A nanobody at the surface of a SleB domain hydrolase

The nanobody covered a surface of helices and adjoining loops on its target, a SleB domain-containing cell wall hydrolase from Rhodobacterales. That surface offered hydrophobic side chains, charged groups and exposed backbone. Each effect reported here rested on a model's assessment of a predicted interface, so structures and outcomes alike were computed, not measured.

Target sequence: MNREGLASLQPERLIKISTPVGRKGVGAGKLITDAATLRALPAATGGQQWRCLAEALYFEARGETVKGQIAVAEVILNRVSSSRFPDTVCGVIKQGTGRKYACQFTYTCDGHPERISEPAAFDRVGKIARMMLNGAPRNLSGGATFYHTTAVNPRWARKFRRTARHGVHLFYARS

Starting nanobody: QVQLVESGGGLVQPGRSLRLSCAASGYSIIFQIMAWYRQAPGKQRELVASIKFRGRTKYADSVKGRFTISRDNGKNTVYLQMNSLKPEDTAVYYCNVDSGSYWGQGTQVTVSS

Structure prediction before any mutation:
């Protein structure tokens, strides 16, 4: 991801949107990394972009720390902010669907109905998805647009700059 | 609570202009697809225009070249500039987030001699 994609969201606009000063808003712009604080929030709701993000977090990181789940959400949103990637959350997540071996998120292409068998885990990632879509600061991935778990060693990881680690997830930006 | 509040509708003569606004509260429009729909009496609700996060737009054929959708993320607001209005544009105009997830209550636009 190049920095011009992120620059299209001018920092002053992000700050204004992420700072709910006197507005009738959800606490937009705050980054909550504490699991107990997230648990105390009302259940998250949203539309299609929220659902796509929440499902991606669930299937990609449901057992990860809160910070790890946030960092995975950041990768998706960093891609949406970049002209190199699709310009919606659902678009980024479903990139490559319908082409053999091209899916960016495997669960979108495996041909099976996806089941959410852990409602409490989904509840947590749903709140993280809502928080991040509401403009919370993206400070935990180091600007990453790629990640992998420690279980694999992709060839591209040798070429990209590692920018963060959260639990079993390693985060990268293109050099 | 998510609220979408439309304003700027009214009665105007053909050929005139109106600018609709949709202010969102309780919900950030960043990363969302924002849209305007309209519904004329006895007709189905139809997409008028949509705008994605990075500014890509779509328009119904009947309004291309006359209407312009825009967004101001700093004000959490979406606009529809409606020029060269025709009687056929008479409808209730609705603001919409994320392909129908949230709707405003609508604002009436009436184009009549």
């Amino acid at each position: 991801m190049n920095r011009e994609g992120l620059a299209s969201l001018q920092p002053e606009r992000l700050i204004k949107i992420s700072t709910p000063v006197g507005r009738k808003g959800v606490g937009a712009g705050k980054l909550i990394t504490d699991a107990a604080t997230l648990r105390a929030l009302p259940a998250a709701t949203g539309g299609q972009q929220w659902r796509c993000l929440a499902e991606a977090l669930y299937f990609e990181a449901r057992g990860e720390t809160v910070k790890g789940q946030i960092a995975v959400a950041e990768v998706i949103l960093n891609r949406v902010s970049s002209s190199r990637f699709p310009d919606t959350v659902c678009g980024v997540i479903k990139q490559g669907t319908g082409r053999k071996y091209a899916c960016q998120f495997t669960y979108t292409c495996d041909g099976h109905p996806e089941r959410i068998s852990e409602p409490a885990a989904f509840d947590r990632v749903g709140k993280i998805a809502r928080m991040m879509l509401n403009g919370a600061p993206r400070n935990l991935s180091g600007g990453a647009t790629f990640y992998h778990t420690t279980a694999v060693n992709p060839r591209w990881a040798r070429k990209f700059r590692r920018t963060a680690r959260h639990g079993v997830h390693l985060f990268y930006a293109r050099s | 609570q998510v609220q979408l509040v439309e304003s700027g509708g009214g009665l105007v003569q053909p050929g005139r202009s109106l600018r609709l606004s949709c202010a969102a509260s309780g919900y950030s429009i960043i990363f969302q697809i924002m849209a305007w729909y309209r519904q004329a009496p006895g007709k189905q609700r139809e997409l008028v225009a949509s705008i994605k996060f990075r500014g890509r737009t779509k328009y119904a054929d009947s309004v291309k070249g006359r209407f312009t959708i825009s967004r101001d993320n700093g004000k959490n607001t979406v606009y529809l500039q409606m020029n060269s209005l025709k009687p056929e544009d008479t409808a209730v105009y609705y603001c919409n987030v994320d392909s129908g997830s949230y709707w405003g209550q609508g604002t009436q636009v009436t184009v009549s001699s």

Residues are numbered sequentially along each chain, without an antibody numbering scheme. Every change was made to the nanobody, always in the best design so far, called the template.

The first design combined Y27L and I30G in CDR1 with D98N in CDR3. Tyr27 had packed on the target's Arg130, Ile30 had grazed Leu133, and Asp98 had hydrogen-bonded to the target's backbone at Gln48 and Gln49. By the model's reckoning, the variant was a far weaker binder than the template. It had no reliable pose, so the loss could not be traced to any one change.

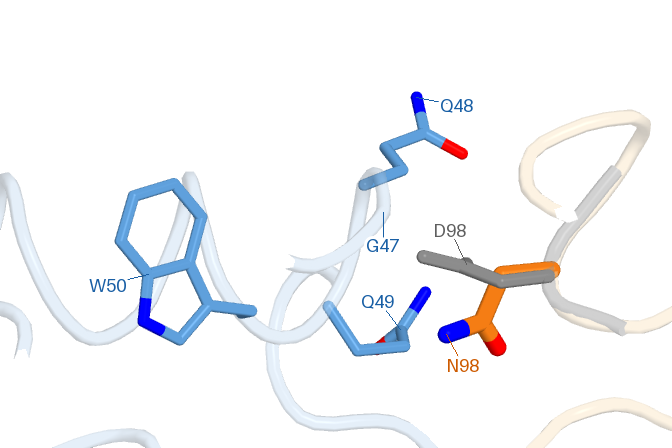
D98N laid onto the earlier pose beside Gly47, Gln48, Gln49 and Trp50, with the old side chain gray, the new one orange and target residues blue. Here and below, any dashes link polar atoms that lie close in one sampled model; the text counts only contacts that most of the models share.

I30L was then made alone, at the residue that grazed the target's Leu133. Binding was expected to increase. Leu30 lightly touched both Leu133 and Gly135, while the pose shifted and the nanobody's Ser28 lost its backbone hydrogen bond to Asn134. Leucine branches farther from the backbone than isoleucine and may have fitted this edge more easily, though such light contacts hardly explained the gain. This design became the template.

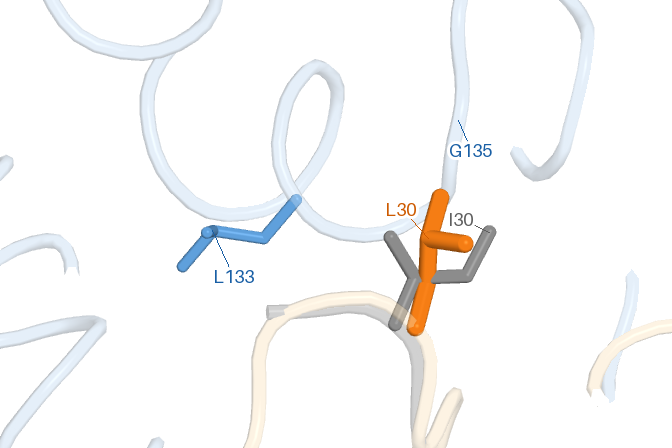
I30L near the target's Leu133 and Gly135, with the old binder laid onto the new pose.

The reversal L30I came with S99E and S101E in CDR3. Leu30 had brushed the target's Leu133 and Gly135, Ser99 its Gln48, and Ser101 its Gly47 and Gln48. The model suggested that this variant might well bind far less tightly than the template. Ile30 made no steady contact, Glu99 still only brushed Gln48, and Glu101 packed on Gly46 and Gly47, while the nanobody's Asp98 stopped packing on Gln48. Giving up leucine probably accounted for part of the loss.

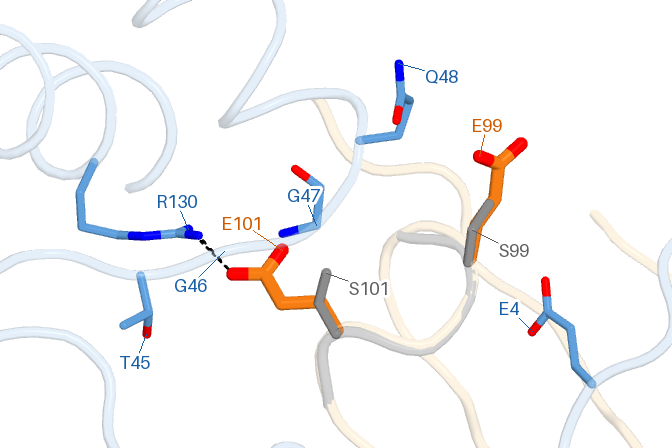
S99E and S101E near the target's Gly46, Gly47 and Gln48, with the old binder laid onto the new pose.

K52R altered a CDR2 lysine that packed on the target's Asp87 and Thr88 and formed a salt bridge with Asp87. The variant was predicted to be about as good a binder as the template, which was retained. Arg52 made the same contacts in a shifted pose, suggesting that either positive side chain could serve the aspartate.

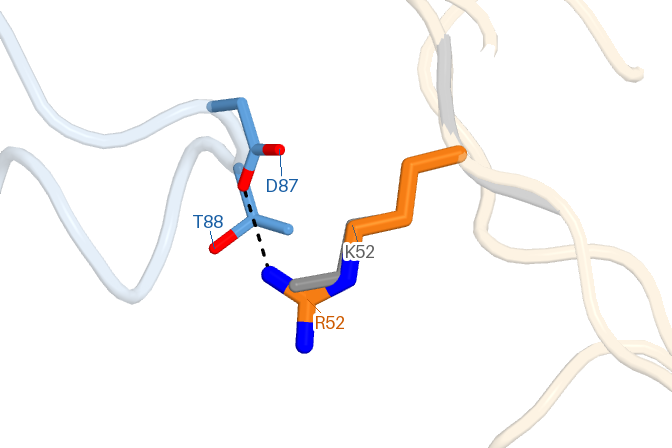
K52R beside the target's Asp87 and Thr88, with the old binder laid onto the new pose.

Another design joined L30I and S101E to Q32L in CDR1. Gln32 had packed on the target's Gln49, while Leu30 and Ser101 had made only their light contacts. Expected binding fell far below that of the template. The model could not place the nanobody with confidence, leaving no new contacts to interpret.

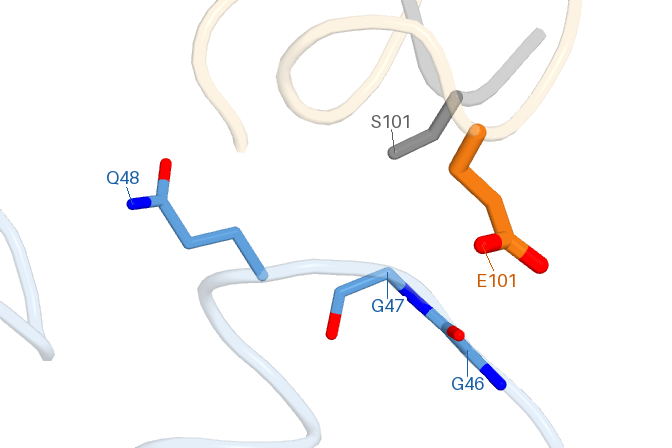
S101E beside the target's Gly46, Gly47 and Gln48.

G26P and F31M in CDR1 were combined with R54L in CDR2. Gly26 had no steady contact, Phe31 lay on the target's Leu77, Val80 and Leu133, and Arg54 hydrogen-bonded to the backbone of Val80, Ser82 and Phe85. In the prediction, this variant might well bind much less tightly than the template. No dependable pose emerged. Leucine cannot donate arginine's side-chain hydrogen bonds, methionine lacks a flat ring, and proline restricts the backbone, so any of the changes could have contributed.

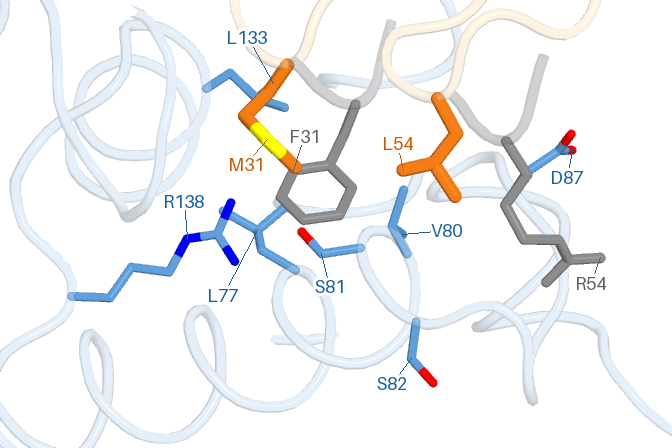
R54L and F31M with the target's Leu77, Val80, Ser82, Asp87 and Leu133.

F31Y, Q32M and D98T were tried together. Phe31 had occupied the target's hydrophobic patch, Gln32 had rested on Gln49, and Asp98 had bonded to the backbone of Gln48 and Gln49. The model judged the variant a far weaker binder than the template. Its pose was uncertain. A hydroxyl on the hydrophobic patch and the loss of a carboxylate were both plausible costs, but neither was isolated.

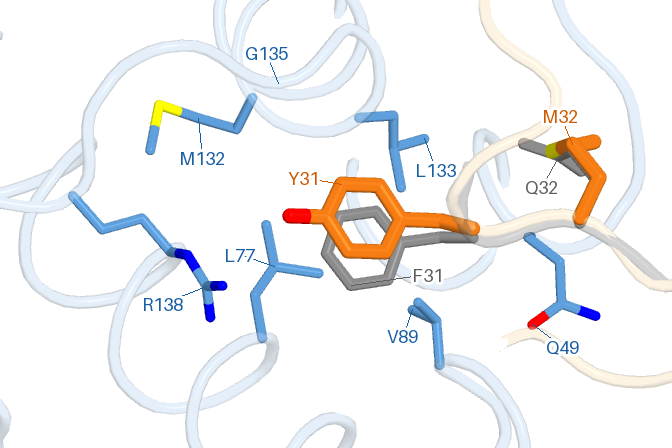
F31Y and Q32M laid onto the earlier pose, near the target's Gln49, Leu77 and Leu133.

Q32R alone replaced the glutamine that packed on the target's Gln49. Binding was expected to drop sharply relative to the template. Again there was no credible pose, but here a single change was responsible. The site may have been unable to accommodate a long, positively charged side chain.

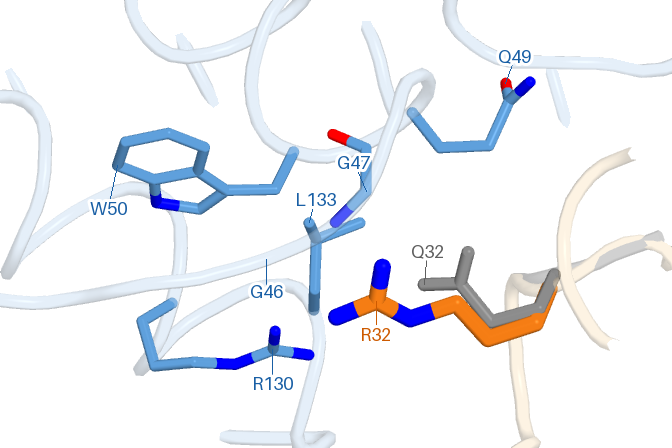
Q32R laid onto the earlier pose, near the target's Gln49, Trp50, Arg130 and Leu133.

K52R was next paired with F53T. Lys52 had engaged the target's Asp87 and Thr88, and Phe53 had packed on Val80 and Ser81. As modelled, the pair might well bind less tightly than the template. Arg52 kept the salt bridge but left Thr88, Thr53 hydrogen-bonded to the backbone of Asp87, and the nanobody's Arg56 lost its own salt bridge to that residue. Since K52R alone had been neutral, the likely cost here was trading the ring's packing for a small polar contact.

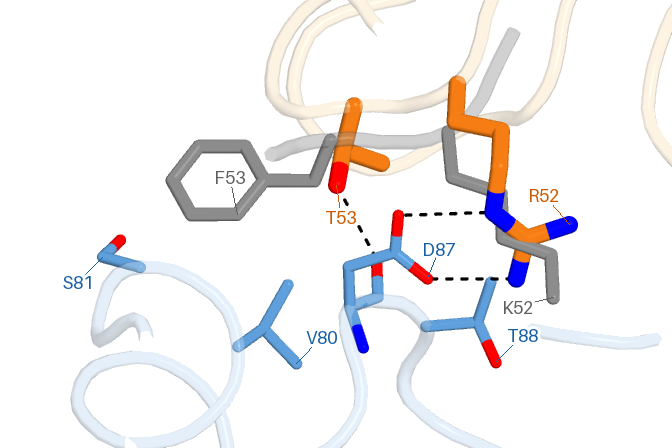
K52R and F53T with the target's Val80, Ser81, Asp87 and Thr88.

Q32L and S101E were combined, at residues that had packed on the target's Gln49 and brushed Gly47 and Gln48, respectively. By the model's estimate, the variant was a weaker binder than the template. Leu32 packed on Gln49 and Glu101 on Gly47, while the nanobody's Ser28 and Asp98 gained hydrogen bonds, so the contacts did not explain the decline. The same pair had fared much worse with L30I added, which again favored leucine at position 30.

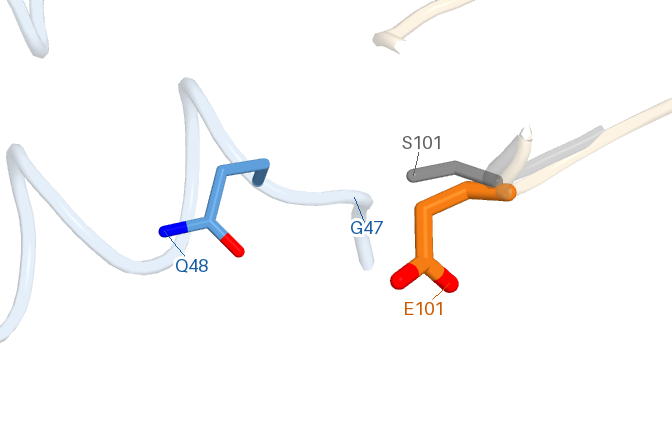
S101E beside the target's Gly47 and Gln48, with the old binder laid onto the new pose.

Q32L was also combined with K52R and F53T. The old residues had touched the target's Gln49, its Asp87 and Thr88, and its Val80 and Ser81, in that order. Binding was expected to rise above that of the template. Leu32 packed on Gln49, Arg52 and Thr53 engaged Asp87 as in the earlier pair, and the nanobody's Ser28 regained its bond to Asn134, although Arg56 again lost its salt bridge. Only Q32L separated this design from that unfavorable pair, so leucine helped in this setting, perhaps as a nonpolar neighbor for the stem of Gln49 in the shifted pose. All three changes entered the template.

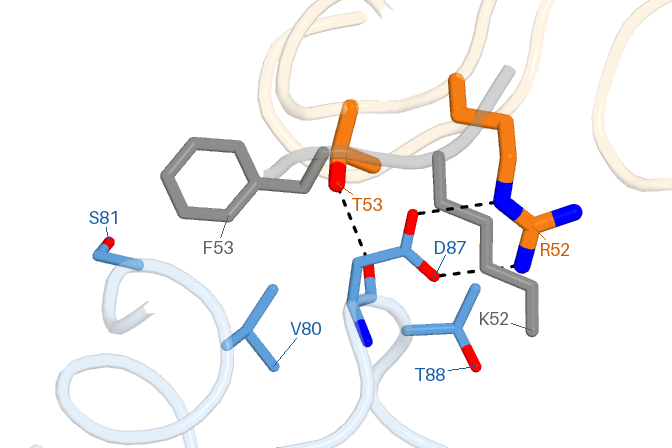
K52R and F53T beside the target's Val80, Ser81, Asp87 and Thr88.

R52E and S101N altered the arginine paired with the target's Asp87 and the serine that skimmed Gly47 and Gln48. The prediction was that the variant might well bind far less tightly than the template. Asn101 hydrogen-bonded to the backbone of Gly46, but Glu52 placed a negative charge close to Asp87. Repulsion in place of a salt bridge was the likeliest cause, though it was not tested alone.

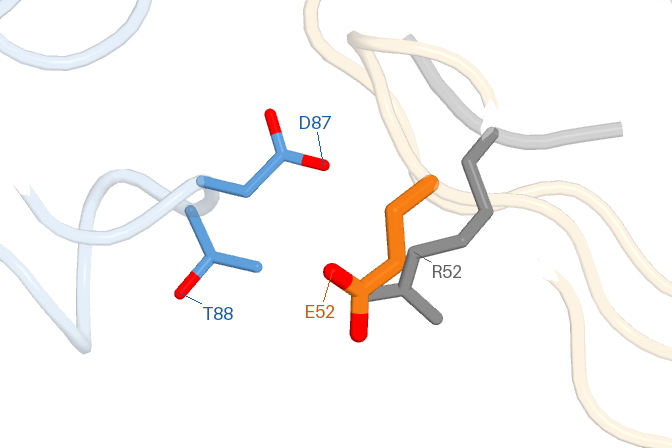
R52E beside the target's Asp87 and Thr88.

I33L changed a CDR1 residue that packed on the target's Thr88. The model rated the variant a weaker binder than the template. Leu33 had no steady contact, and in the shifted pose the nanobody's Asp98 lost its bond to the backbone of Gln48. Isoleucine's branch near the backbone probably supplied bulk where Thr88 could meet it.

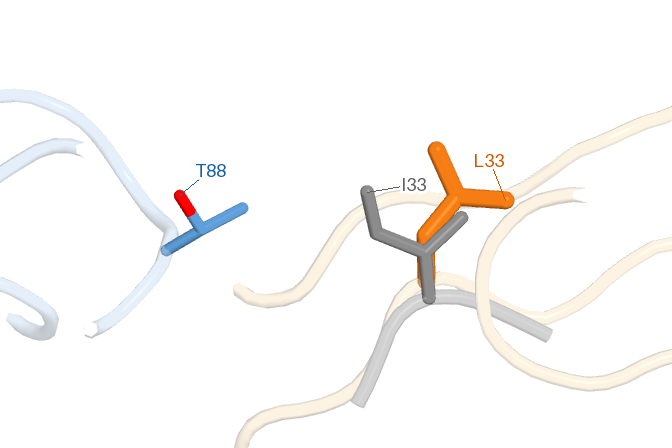
I33L beside the target's Thr88.

S28G was paired with R54K. Ser28 had packed on the target's Asn134 and bonded to it through its own backbone, while Arg54 had bonded to the backbone of Val80, Ser82 and Phe85. Binding was expected to decrease relative to the template. Gly28 kept the hydrogen bond but lost the packing, and Lys54 reached the same backbone groups as arginine. Either a looser CDR1 or a poorer fit of the amine than of the broad guanidinium group could have been responsible.

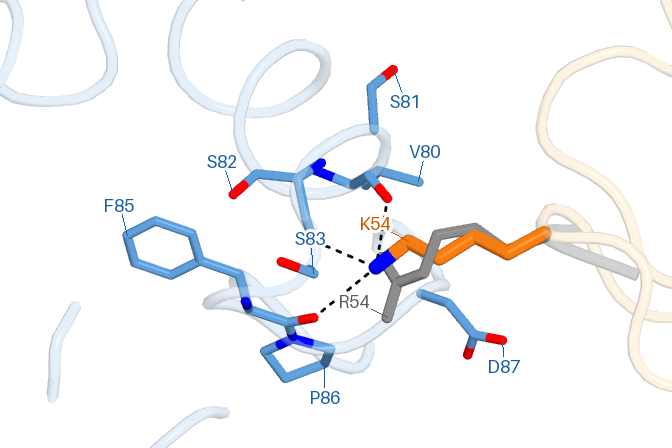
R54K with the target's Val80, Ser82, Phe85 and Asp87.

D98Q replaced the aspartate that packed on the target's Gly47 and Gln48 and bonded to the backbone of Gln48 and Gln49. On its own, the change might well weaken binding relative to the template, according to the model. Gln98 made no steady contact. A short carboxylate probably suited the backbone NH groups at the start of this helix better than a longer, neutral amide did.

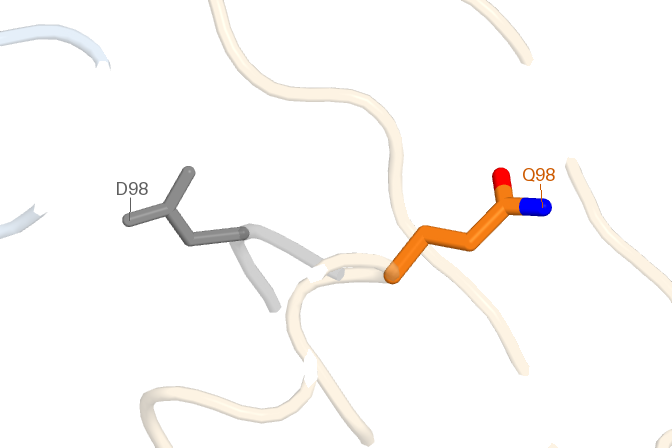
D98Q with the old binder laid onto the new pose, and no target residue close enough to be drawn.

S99E and S101E were then made together, at the serines that lightly touched the target's Gln48 and, for Ser101, Gly47. By the model's reckoning, the variant was a stronger binder than the template. Glu99 had no steady contact, whereas Glu101 packed on Gly47 and Gln48 and hydrogen-bonded to the backbone of Gln48, a bond that the nanobody's Asp98 gave up. Glu101 thus looked the more direct contributor, but the changes were not separated, and both had appeared in losing designs on an earlier template. The pair was carried forward.

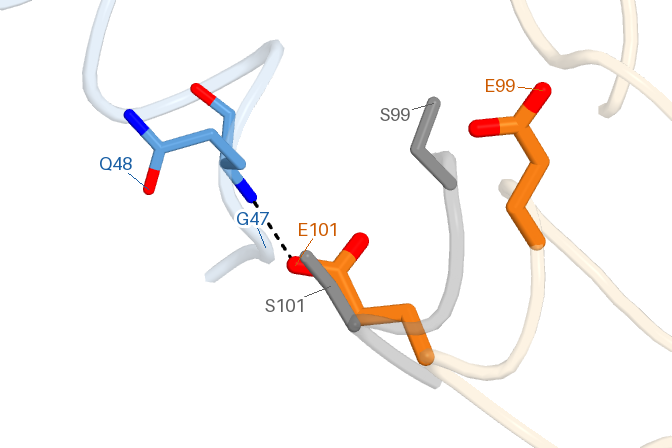
S99E and S101E with the target's Gly47 and Gln48.

L30V and R54N shortened the leucine beside the target's Leu133 and Gly135 and the arginine bonded to the backbone of Val80, Ser82 and Phe85. Expected binding dropped far below that of the template. Val30 made no steady contact, and Asn54 bonded to Asp87 instead of those backbone groups. Both side chains seemed too short to reach the former partners.

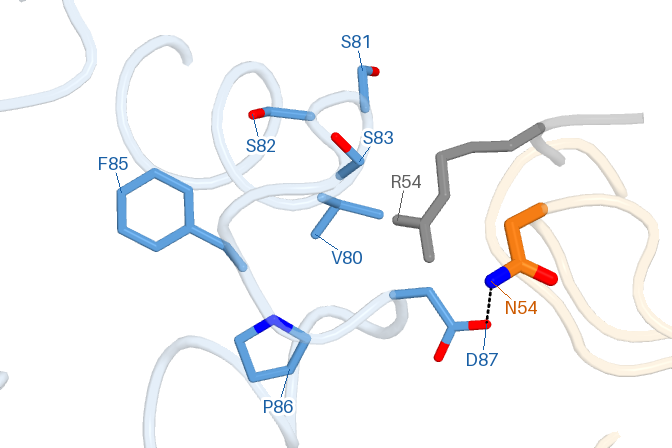
R54N with the target's Val80, Ser82, Phe85 and Asp87.

T53Y and R54H put rings in place of the threonine bonded to the backbone of the target's Asp87 and the arginine bonded to that of Val80, Ser82 and Phe85. The model indicated that the variant might well bind far less tightly than the template. Tyr53 packed on Val80 and Ser81 and bonded to Ser81, and the nanobody's Arg56 recovered its salt bridge, but His54 merely packed on Asp87. These gains apparently could not offset the loss of arginine's hydrogen bonds.

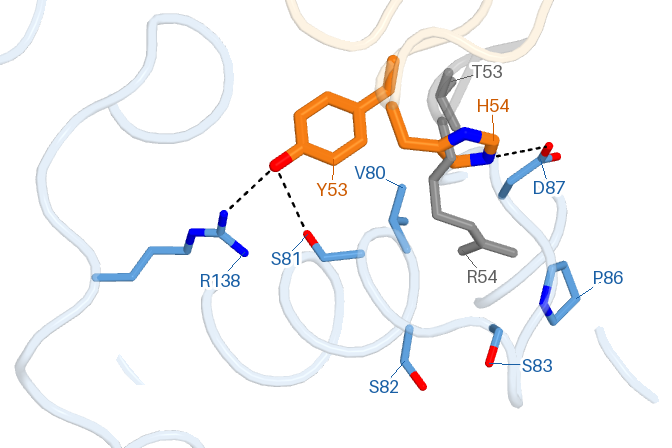
T53Y and R54H with the target's Val80, Ser81, Ser82 and Asp87.

The best design overall carried I30L, Q32L, K52R, F53T, S99E and S101E. It was predicted to bind far better than the starting nanobody, with a confidently modelled interface.

Final nanobody: QVQLVESGGGLVQPGRSLRLSCAASGYSILFLIMAWYRQAPGKQRELVASIRTRGRTKYADSVKGRFTISRDNGKNTVYLQMNSLKPEDTAVYYCNVDEGEYWGQGTQVTVSS

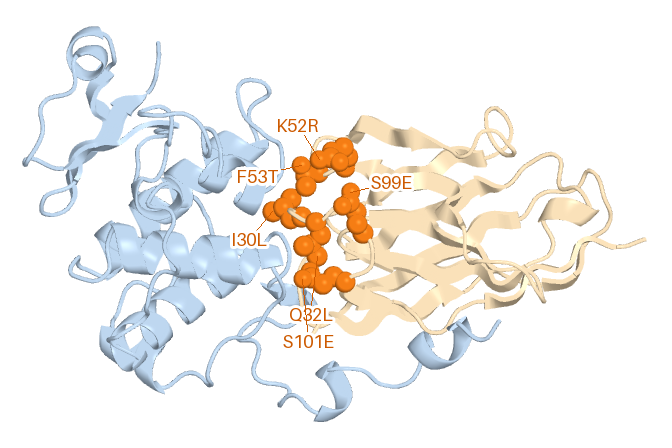
The whole final complex, with the target pale blue, the nanobody pale orange and side chains that differ from the start as orange spheres.

The predictions favored a binder that met the target's Val80 to Thr88 stretch with a positive side chain at position 52 for Asp87, isoleucine at 33 for Thr88, and arginine at 54 for the backbone of Val80, Ser82 and Phe85. Every design that replaced Arg54 or Phe31, which covered Leu77, Val80 and Leu133, fared worse, although each carried other changes too. Tyr27 and Ser28 completed the CDR1 contacts on Arg130 and Asn134. Leucine was preferred at position 30, whereas Leu32 and Thr53 helped only in combination. At the target's Gly47 to Gln49, the predictions favored a carboxylate facing the backbone, supplied first by Asp98 and later by Glu101. They argued against a negative charge beside Asp87, arginine at 32, leucine at 33, glutamine at 98, and shorter or uncharged side chains at 54.